The binder covers a patch of the bacterial putative septation protein SpoVG made up of strands, nearby charged loops and a helical stretch near the C-terminus.

Target sequence: MDVTEVRVFPVEEDRLKAYATLTFDHCFLVRDIKVIHGNKGLFVAMPSKKRKDGSYQDIAHPLNSETRRMIEQRVLDEYNRVLEEGPDVAGMAS

Starting antibody Fv: VH: QVQLVQSGAEVKKPGASVKVSCKASGYTFIDYTIHWVRQAPGQGLEWMGYIMPVFDYVKYNEKFKGKATMTSDTSASTAYMELSSLRSDDTAVYYCARESELVRMLPEYWGQGTTVTVSS VL: DIVMTQSPSTLSASVGDRVTITCKASQSIKKRLAWYQQKPGKAPKLLISDASKLQSGVPSRFSGSGSGTEFTLTISSLQPDDFATYFCQQYFTLSITFGQGTKLEIK

Modelled complex:
């Protein structure tokens, strides 16, 4: 299972820095992924919903640490690229 | 082909409200940011804010908070902007524009504009 | 907010002239600068992004340059179709600002 597209949408609030979407194998899309500025730096939050007790439950998430690390790396790399570069197609195309 | 078609011209009295529509076609509506920009007669372009339909997220230019309300209907591929408590200085052409696929905050495809005239 | 200041406000020129329009930002925006052309009664048309990158279908007589705080739009040999109002726009922040516009008129 490969991440075939990552899109990042900066909003640059104090804690919520961006939304993101992931596409797997060109055919499965996960939305509402967030880049959060936590106390120890940036991290990636999975789509979740708020429970009655105020806690959050992920509705889509990786099942192992290797996959979670890969997703976080891809999302954060794209977040940083979008903030610094955001190049036009001409800057990317050959 | 990406196309944005806006609702027709409106003439309103002061104190009324107006809701401008922006119907999108030729792309997946939910995945792209829509900006709203106004142009008063003989004036330049003024950014009002944007909506990201996929996240149900709106950012307003502070000047238009309380004046404008931006919404979308994904099932109709349509963005809306409502202006409340209209005054004569709200007379302008209002544009919707879809943001570039690759670059944040760069309006690339524009609607034809909707003229809103507020007269007593 | 980042203030974008264009000069001149109005420019009179003849077909065939080389014209230059300047846009200044109140702080560095790196190369996050776009140029738009607007004809009366029409929506703005994106001409240039990233300070210097021509959009598809834009004639090569249009060029852009600059970075940081100062940017220029140049039309190397003015054509009748080029008489319009031109706007710069920064997209360095999540709050768009436009220059006040430059009206290019026939002399």
């Amino acid at each position: 299972m490969d991440v075939t597209e990552v899109r990042v949408f900066p909003v640059e609030e104090d804690r919520l820095k961006a939304y993101a979407t992931l596409t797997f194998d060109h055919c499965f899309l996960v939305r509402d992924i967030k880049v959060i500025h936590g106390n120890k730096g940036l991290f990636v939050a999975m789509p979740s919903k708020k429970r009655k007790d105020g806690s959050y439950q992920d509705i889509a998430h990786p099942l192992n640490s290797e996959t979670r690390r890969m997703i976080e790396q891809r999302v954060l790399d794209e977040y940083n690229r979008v903030l610094e570069e955001g190049p036009d197609v001409a800057g990317m195309a050959s | 082909q990406v196309q944005l078609v806006q609702s027709g011209a409106e003439v309103k009295k002061p104190g009324a409200s107006v809701k401008v529509s922006c119907k999108a076609s030729g792309y997946t509506f939910i995945d792209y940011t829509i900006h709203w920009v106004r142009q008063a007669p003989g004036q330049g372009l003024e950014w009002m804010g944007y909506i990201m339909p996929v996240f149900d997220y709106v950012k307003y230019n502070e000047k238009f908070k309380g004046k404008a309300t931006m919404t979308s209907d994904t099932s109709a591929s349509t963005a809306y902007m409502e202006l409340s408590s209209l005054r004569s200085d709200d007379t302008a052409v209002y544009y919707c524009a879809r943001e570039s696929e690759l670059v944040r905050m760069l309006p690339e495809y524009w609607g034809q504009g909707t003229t809103v005239t507020v007269s007593s | 907010d980042i203030v974008m200041t264009q000069s001149p406000s109005t420019l009179s020129a003849s077909v065939g002239d080389r014209v230059t329009i300047t846009c200044k930002a109140s702080q560095s925006i790196k190369k996050r600068l776009a140029w738009y052309q607007q004809k009366p009664g029409k929506a703005p048309k994106l001409l240039i992004s990233d300070a210097s990158k021509l959009q598809s279908g834009v004639p090569s007589r249009f060029s852009g340059s600059g970075s940081g705080t100062e940017f220029t739009l140049t039309i190397s040999s003015l054509q009748p179709d080029d008489f319009a109002t031109y706007f710069c726009q920064q997209y360095f922040t999540l709050s768009i600002t436009f220059g006040q516009g430059t009206k290019l008129e026939i002399k």

Every structure and binding outcome here is computed, and none is measured. Binder residues carry H: (heavy chain) or L: (light chain), target residues have no prefix, and numbering is sequential along each chain. Each candidate is compared with the parent, the best design so far, and only improvements carry forward.

## Candidate 1

Is it true that H:F55M leaves predicted binding unaffected?

Result: No, it drops sharply. In CDR-H2, the H:F55 ring rests against F9, Y19, T21 and D32. Methionine gives no reliable pose, suggesting that a flexible chain cannot replace a flat ring here.

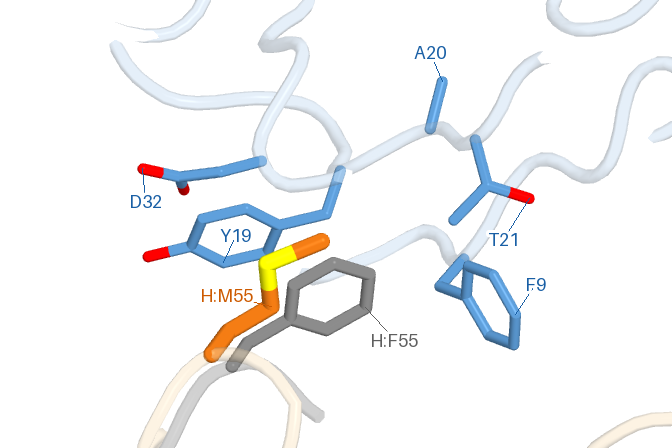
H:F55M near F9, Y19, T21 and D32, with the old side chain gray, the new one orange and target residues blue. Here and below, any dashes link polar atoms that lie close in one sampled model; the discussion ignores those that don't recur across predictions.

## Candidate 2

Does H:M52L enhance predicted binding?

Result: No, it is essentially unaltered. This CDR-H2 methionine contacts F9 and Y19, while leucine keeps only F9. The pose shifts and H:E101 loses its backbone hydrogen bond to R7, but the remaining hydrophobic contact may suffice.

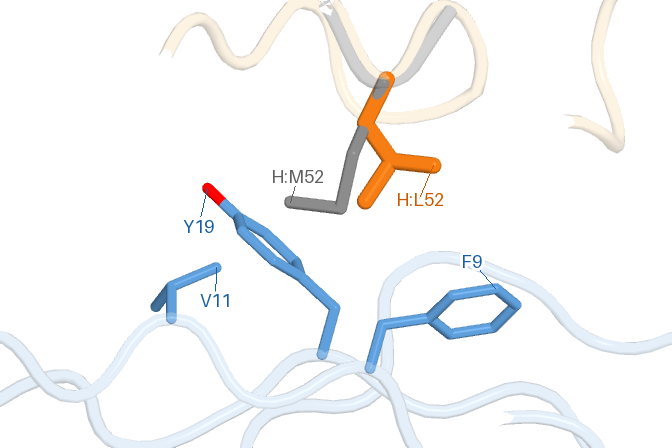
H:M52L beside F9, V11 and Y19.

## Candidate 3

Does H:F55L reduce predicted binding?

Result: Yes, greatly. Replacing the ring that lies against F9 and Y19 leaves no dependable pose. Hydrophobicity alone is apparently not enough.

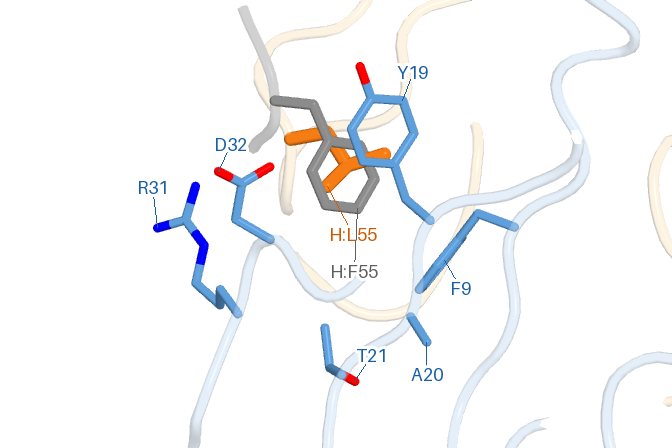
H:F55L with F9, Y19, T21 and D32.

## Candidate 4

Does H:F55I push predicted affinity up or down?

Result: Down. Isoleucine branches near the backbone and probably fits the aromatic patch poorly, though the pose is too uncertain to show its contacts.

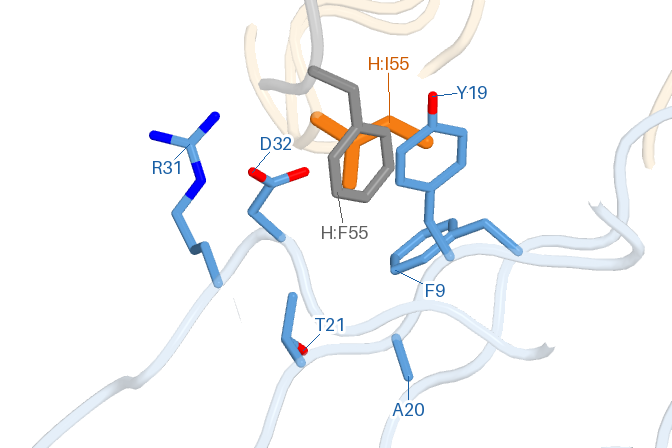
H:F55I near F9, Y19, T21 and D32.

## Candidate 5

Is it true that L:K53H leaves modelled binding unaffected?

Result: Yes, essentially. Neither residue at this CDR-L2 position makes a lasting contact with the target, so there is probably little to gain or lose.

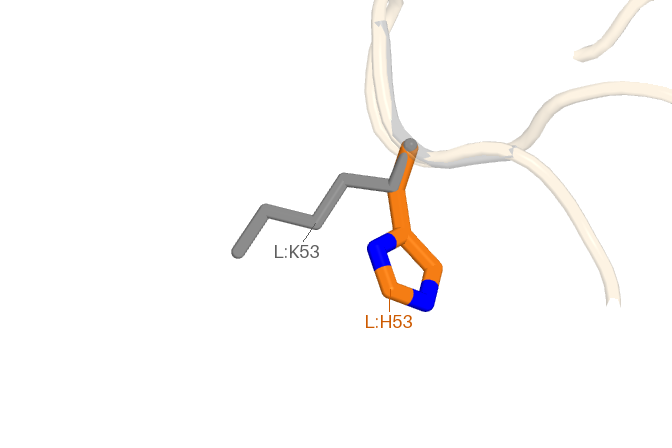
L:K53H, with the old binder overlaid on the new pose and no target residue close enough to draw.

## Candidate 6

Does H:Y50S enhance computed binding?

Result: No, it stays about level. This CDR-H2 tyrosine only grazes P10 and V11, and serine makes no stable contact. The pose shifts, separating H:M52 from Y19, H:F55 from T21 and H:E101 from R7, without evident cost.

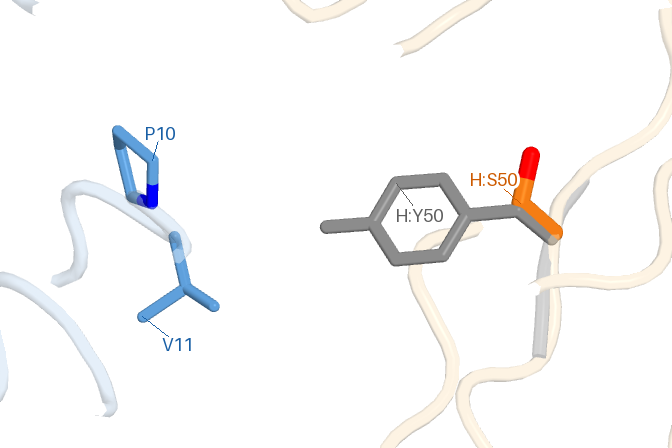
H:Y50S beside P10 and V11.

## Candidate 7

Does H:V54M reduce predicted binding?

Result: No, it increases it, and this candidate becomes the parent. Both residues sit against R31 from CDR-H2. The longer methionine may cover more of the arginine's hydrocarbon stem, although it gains no new partner.

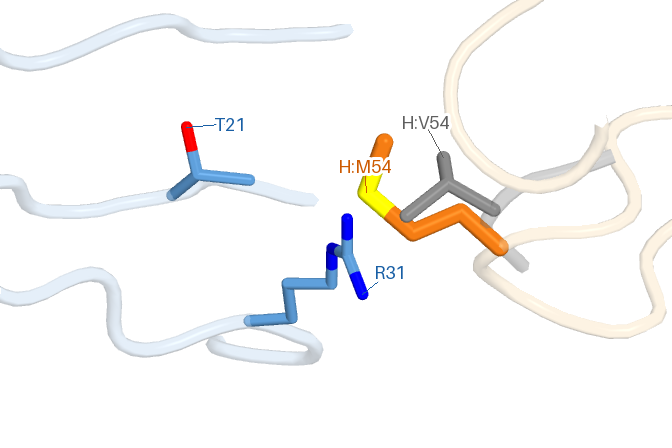
H:V54M near T21 and R31.

## Candidate 8

Does H:Y50A move modelled affinity up or down?

Result: Neither, it seems. The faint touch on P10 and V11 disappears, and other changes may cancel out. H:K59 and L:L94 gain hydrogen bonds to E12 and H:M105 meets P87, while H:M52 loses Y19, H:F55 loses D32 and H:V103 loses its packing against D88.

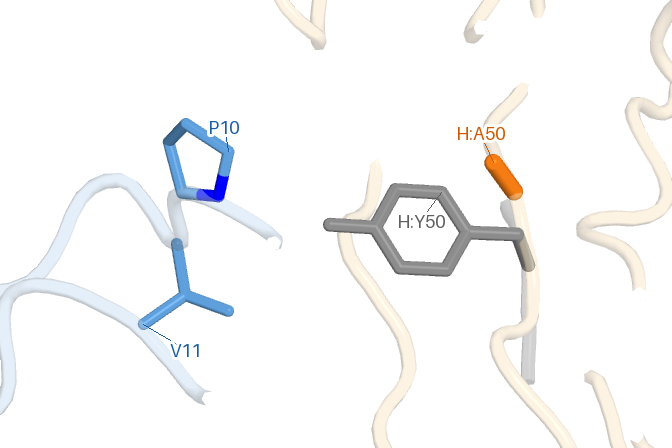
H:Y50A with P10 and V11.

## Candidate 9

Is it true that H:F55V leaves computed binding unaffected?

Result: No, it drops. Valine is probably too small to span F9, Y19 and D32 as the ring does, and no trustworthy pose emerges.

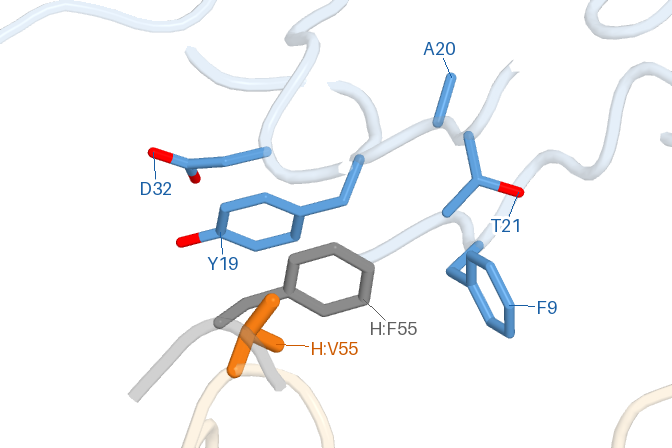
H:F55V beside F9, Y19, T21 and D32.

## Candidate 10

Does L:R32N enhance predicted binding?

Result: No, it is about the same. This CDR-L1 arginine hydrogen-bonds to the E85 backbone and lies against D88 in a salt bridge. Asparagine merely brushes E85, G86 and P87. The contacts do not explain why the loss is tolerated.

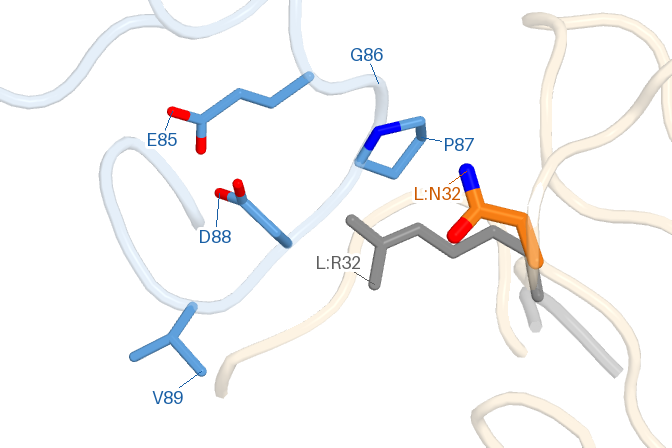
L:R32N near E85, G86, P87 and D88.

## Candidate 11

Does H:M52T reduce modelled binding?

Result: Yes, it does. Threonine loses both F9 and Y19, and the pose shifts. Since leucine retains F9 and is tolerated, this position seems to need a hydrophobic side chain long enough to reach the rings.

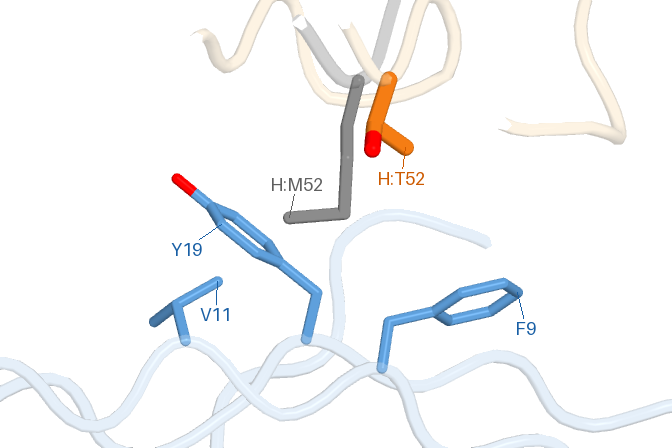
H:M52T with F9, V11 and Y19.

## Candidate 12

Does H:F55K push computed affinity up or down?

Result: Far down. A flexible, charged chain replaces the ring contacting F9, Y19 and D32, and the binder cannot be placed reliably. Burying a charge against this largely nonpolar patch is probably costly.

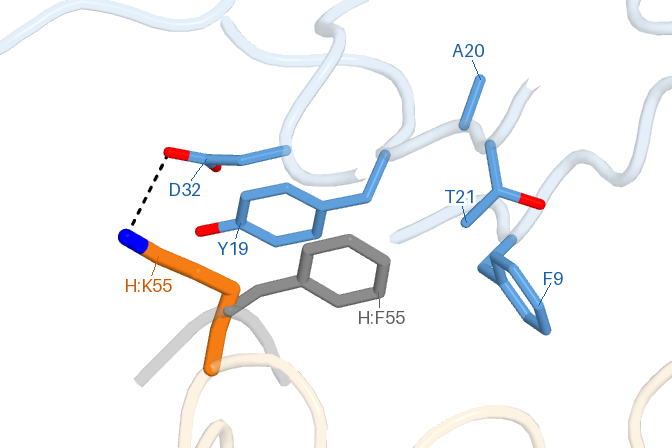
H:F55K near F9, Y19, T21 and D32.

## Candidate 13

Is it true that H:I30Y leaves predicted binding unaffected?

Result: Yes, essentially. In CDR-H1, tyrosine turns a glancing contact with R31 into fuller packing, and L:F92 meets G86. Added contact does not guarantee a better prediction.

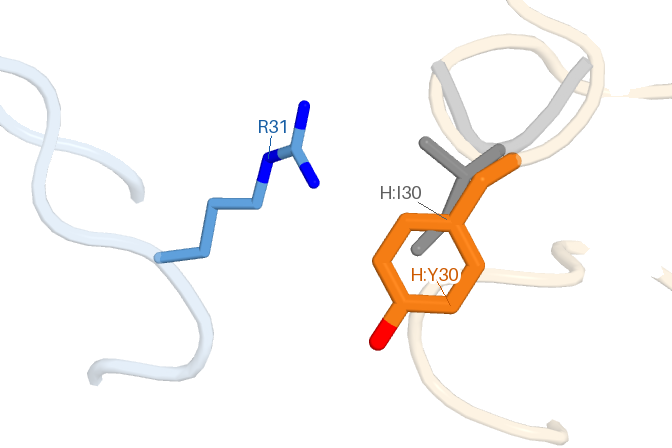
H:I30Y beside R31.

## Candidate 14

Does H:K59P enhance modelled binding?

Result: No, it reduces it severely. This CDR-H2 lysine forms a salt bridge with E12, and proline leaves no credible pose. Proline removes the charge and may also distort the backbone, so the two effects cannot be separated.

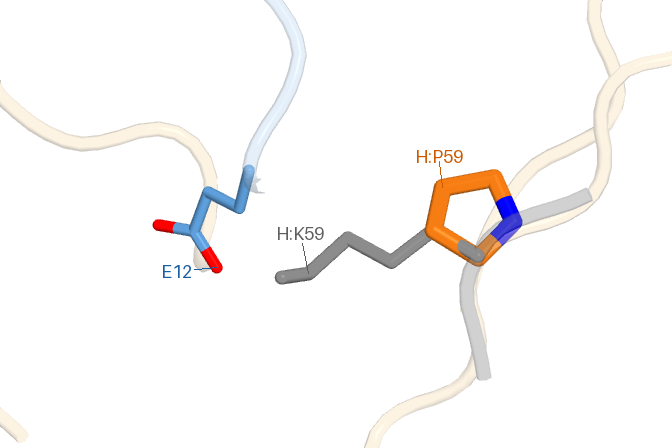
H:K59P beside E12.

## Candidate 15

Does H:T33I reduce computed binding?

Result: No, it increases it, and the mutation joins the parent. Neither residue at this CDR-H1 position steadily touches the target, and H:V103 loses packing against D88, so the contacts do not explain the gain. Isoleucine might help support the binding loops.

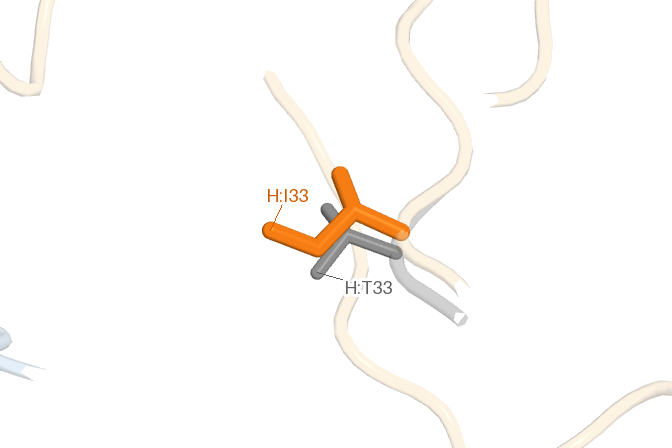
H:T33I, with no target residue close enough to draw.

## Candidate 16

Does H:V103R push predicted affinity up or down?

Result: Up, making this candidate the parent. In CDR-H3, valine hardly reaches D88, whereas the longer, positive arginine forms a salt bridge with it. H:R104 also gains a hydrogen bond to the P10 backbone, and both interactions plausibly contribute.

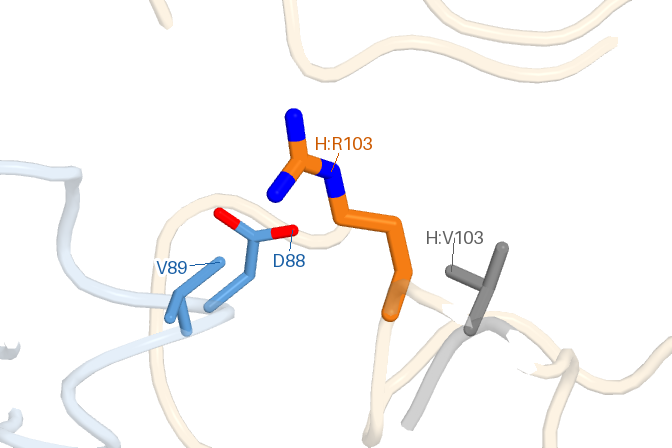
H:V103R near D88 and V89.

## Candidate 17

Is it true that H:F55Y leaves modelled binding unaffected?

Result: No, it falls steeply. Tyrosine keeps Y19 and contacts D32, hydrogen-bonding to its backbone, but gives up F9 and T21. H:R104 loses its bond to P10, and a new H:D31 salt bridge to R31 and L:K30 hydrogen bond to the E84 backbone do not compensate. Accommodating the hydroxyl may pull the ring out of place.

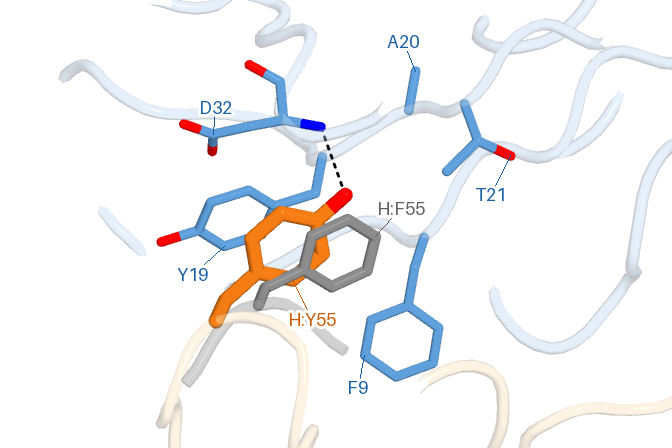
H:F55Y with F9, Y19, T21 and D32.

## Candidate 18

Does H:F55I enhance predicted binding in the current parent?

Result: No, it reduces it greatly. Isoleucine retains F9 and Y19 but loses T21. Nearby, H:M52 loses Y19, H:Y57 loses packing against E13 and H:M54 trades R31 for F9, while H:D31 gains a salt bridge and backbone hydrogen bond to R7. The phenyl ring may help position the whole CDR-H2 loop.

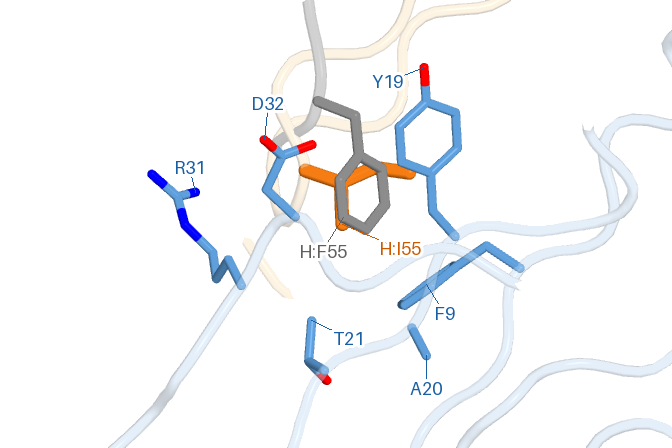
H:F55I beside F9, Y19, T21 and R31.

## What the target favors

The best design combines H:V54M, H:T33I and H:V103R. It ranks far above the start in predicted binding, with moderate confidence in its modelled interface.

Final sequence: VH: QVQLVQSGAEVKKPGASVKVSCKASGYTFIDYIIHWVRQAPGQGLEWMGYIMPMFDYVKYNEKFKGKATMTSDTSASTAYMELSSLRSDDTAVYYCARESELRRMLPEYWGQGTTVTVSS VL: DIVMTQSPSTLSASVGDRVTITCKASQSIKKRLAWYQQKPGKAPKLLISDASKLQSGVPSRFSGSGSGTEFTLTISSLQPDDFATYFCQQYFTLSITFGQGTKLEIK

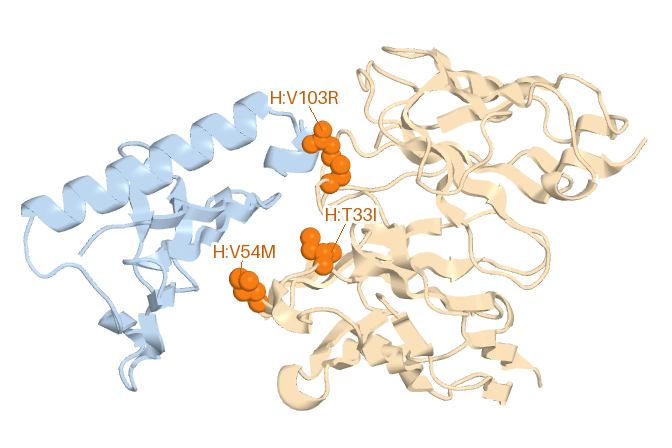
The whole final complex, with the target pale blue, the binder pale orange and side chains that differ from the start as orange spheres.

Above all, the predictions favor phenylalanine at H:55 against F9, Y19 and T21. Beside it, they favor a sizeable hydrophobic residue at H:52 and methionine at H:54 against R31. Arginine at H:103 suits the acidic D88, and isoleucine at H:33 helps without steady target contact.

H:K59 pairs with E12, while H:Y57, H:R104 and L:L94 cover the stretch from P10 to E13, though no candidate tests those three. H:30, H:50, L:32 and L:53 tolerate the mutations tried. The predictions argue against proline at H:59, a short polar residue such as threonine at H:52, and every tested replacement for H:F55, even tyrosine.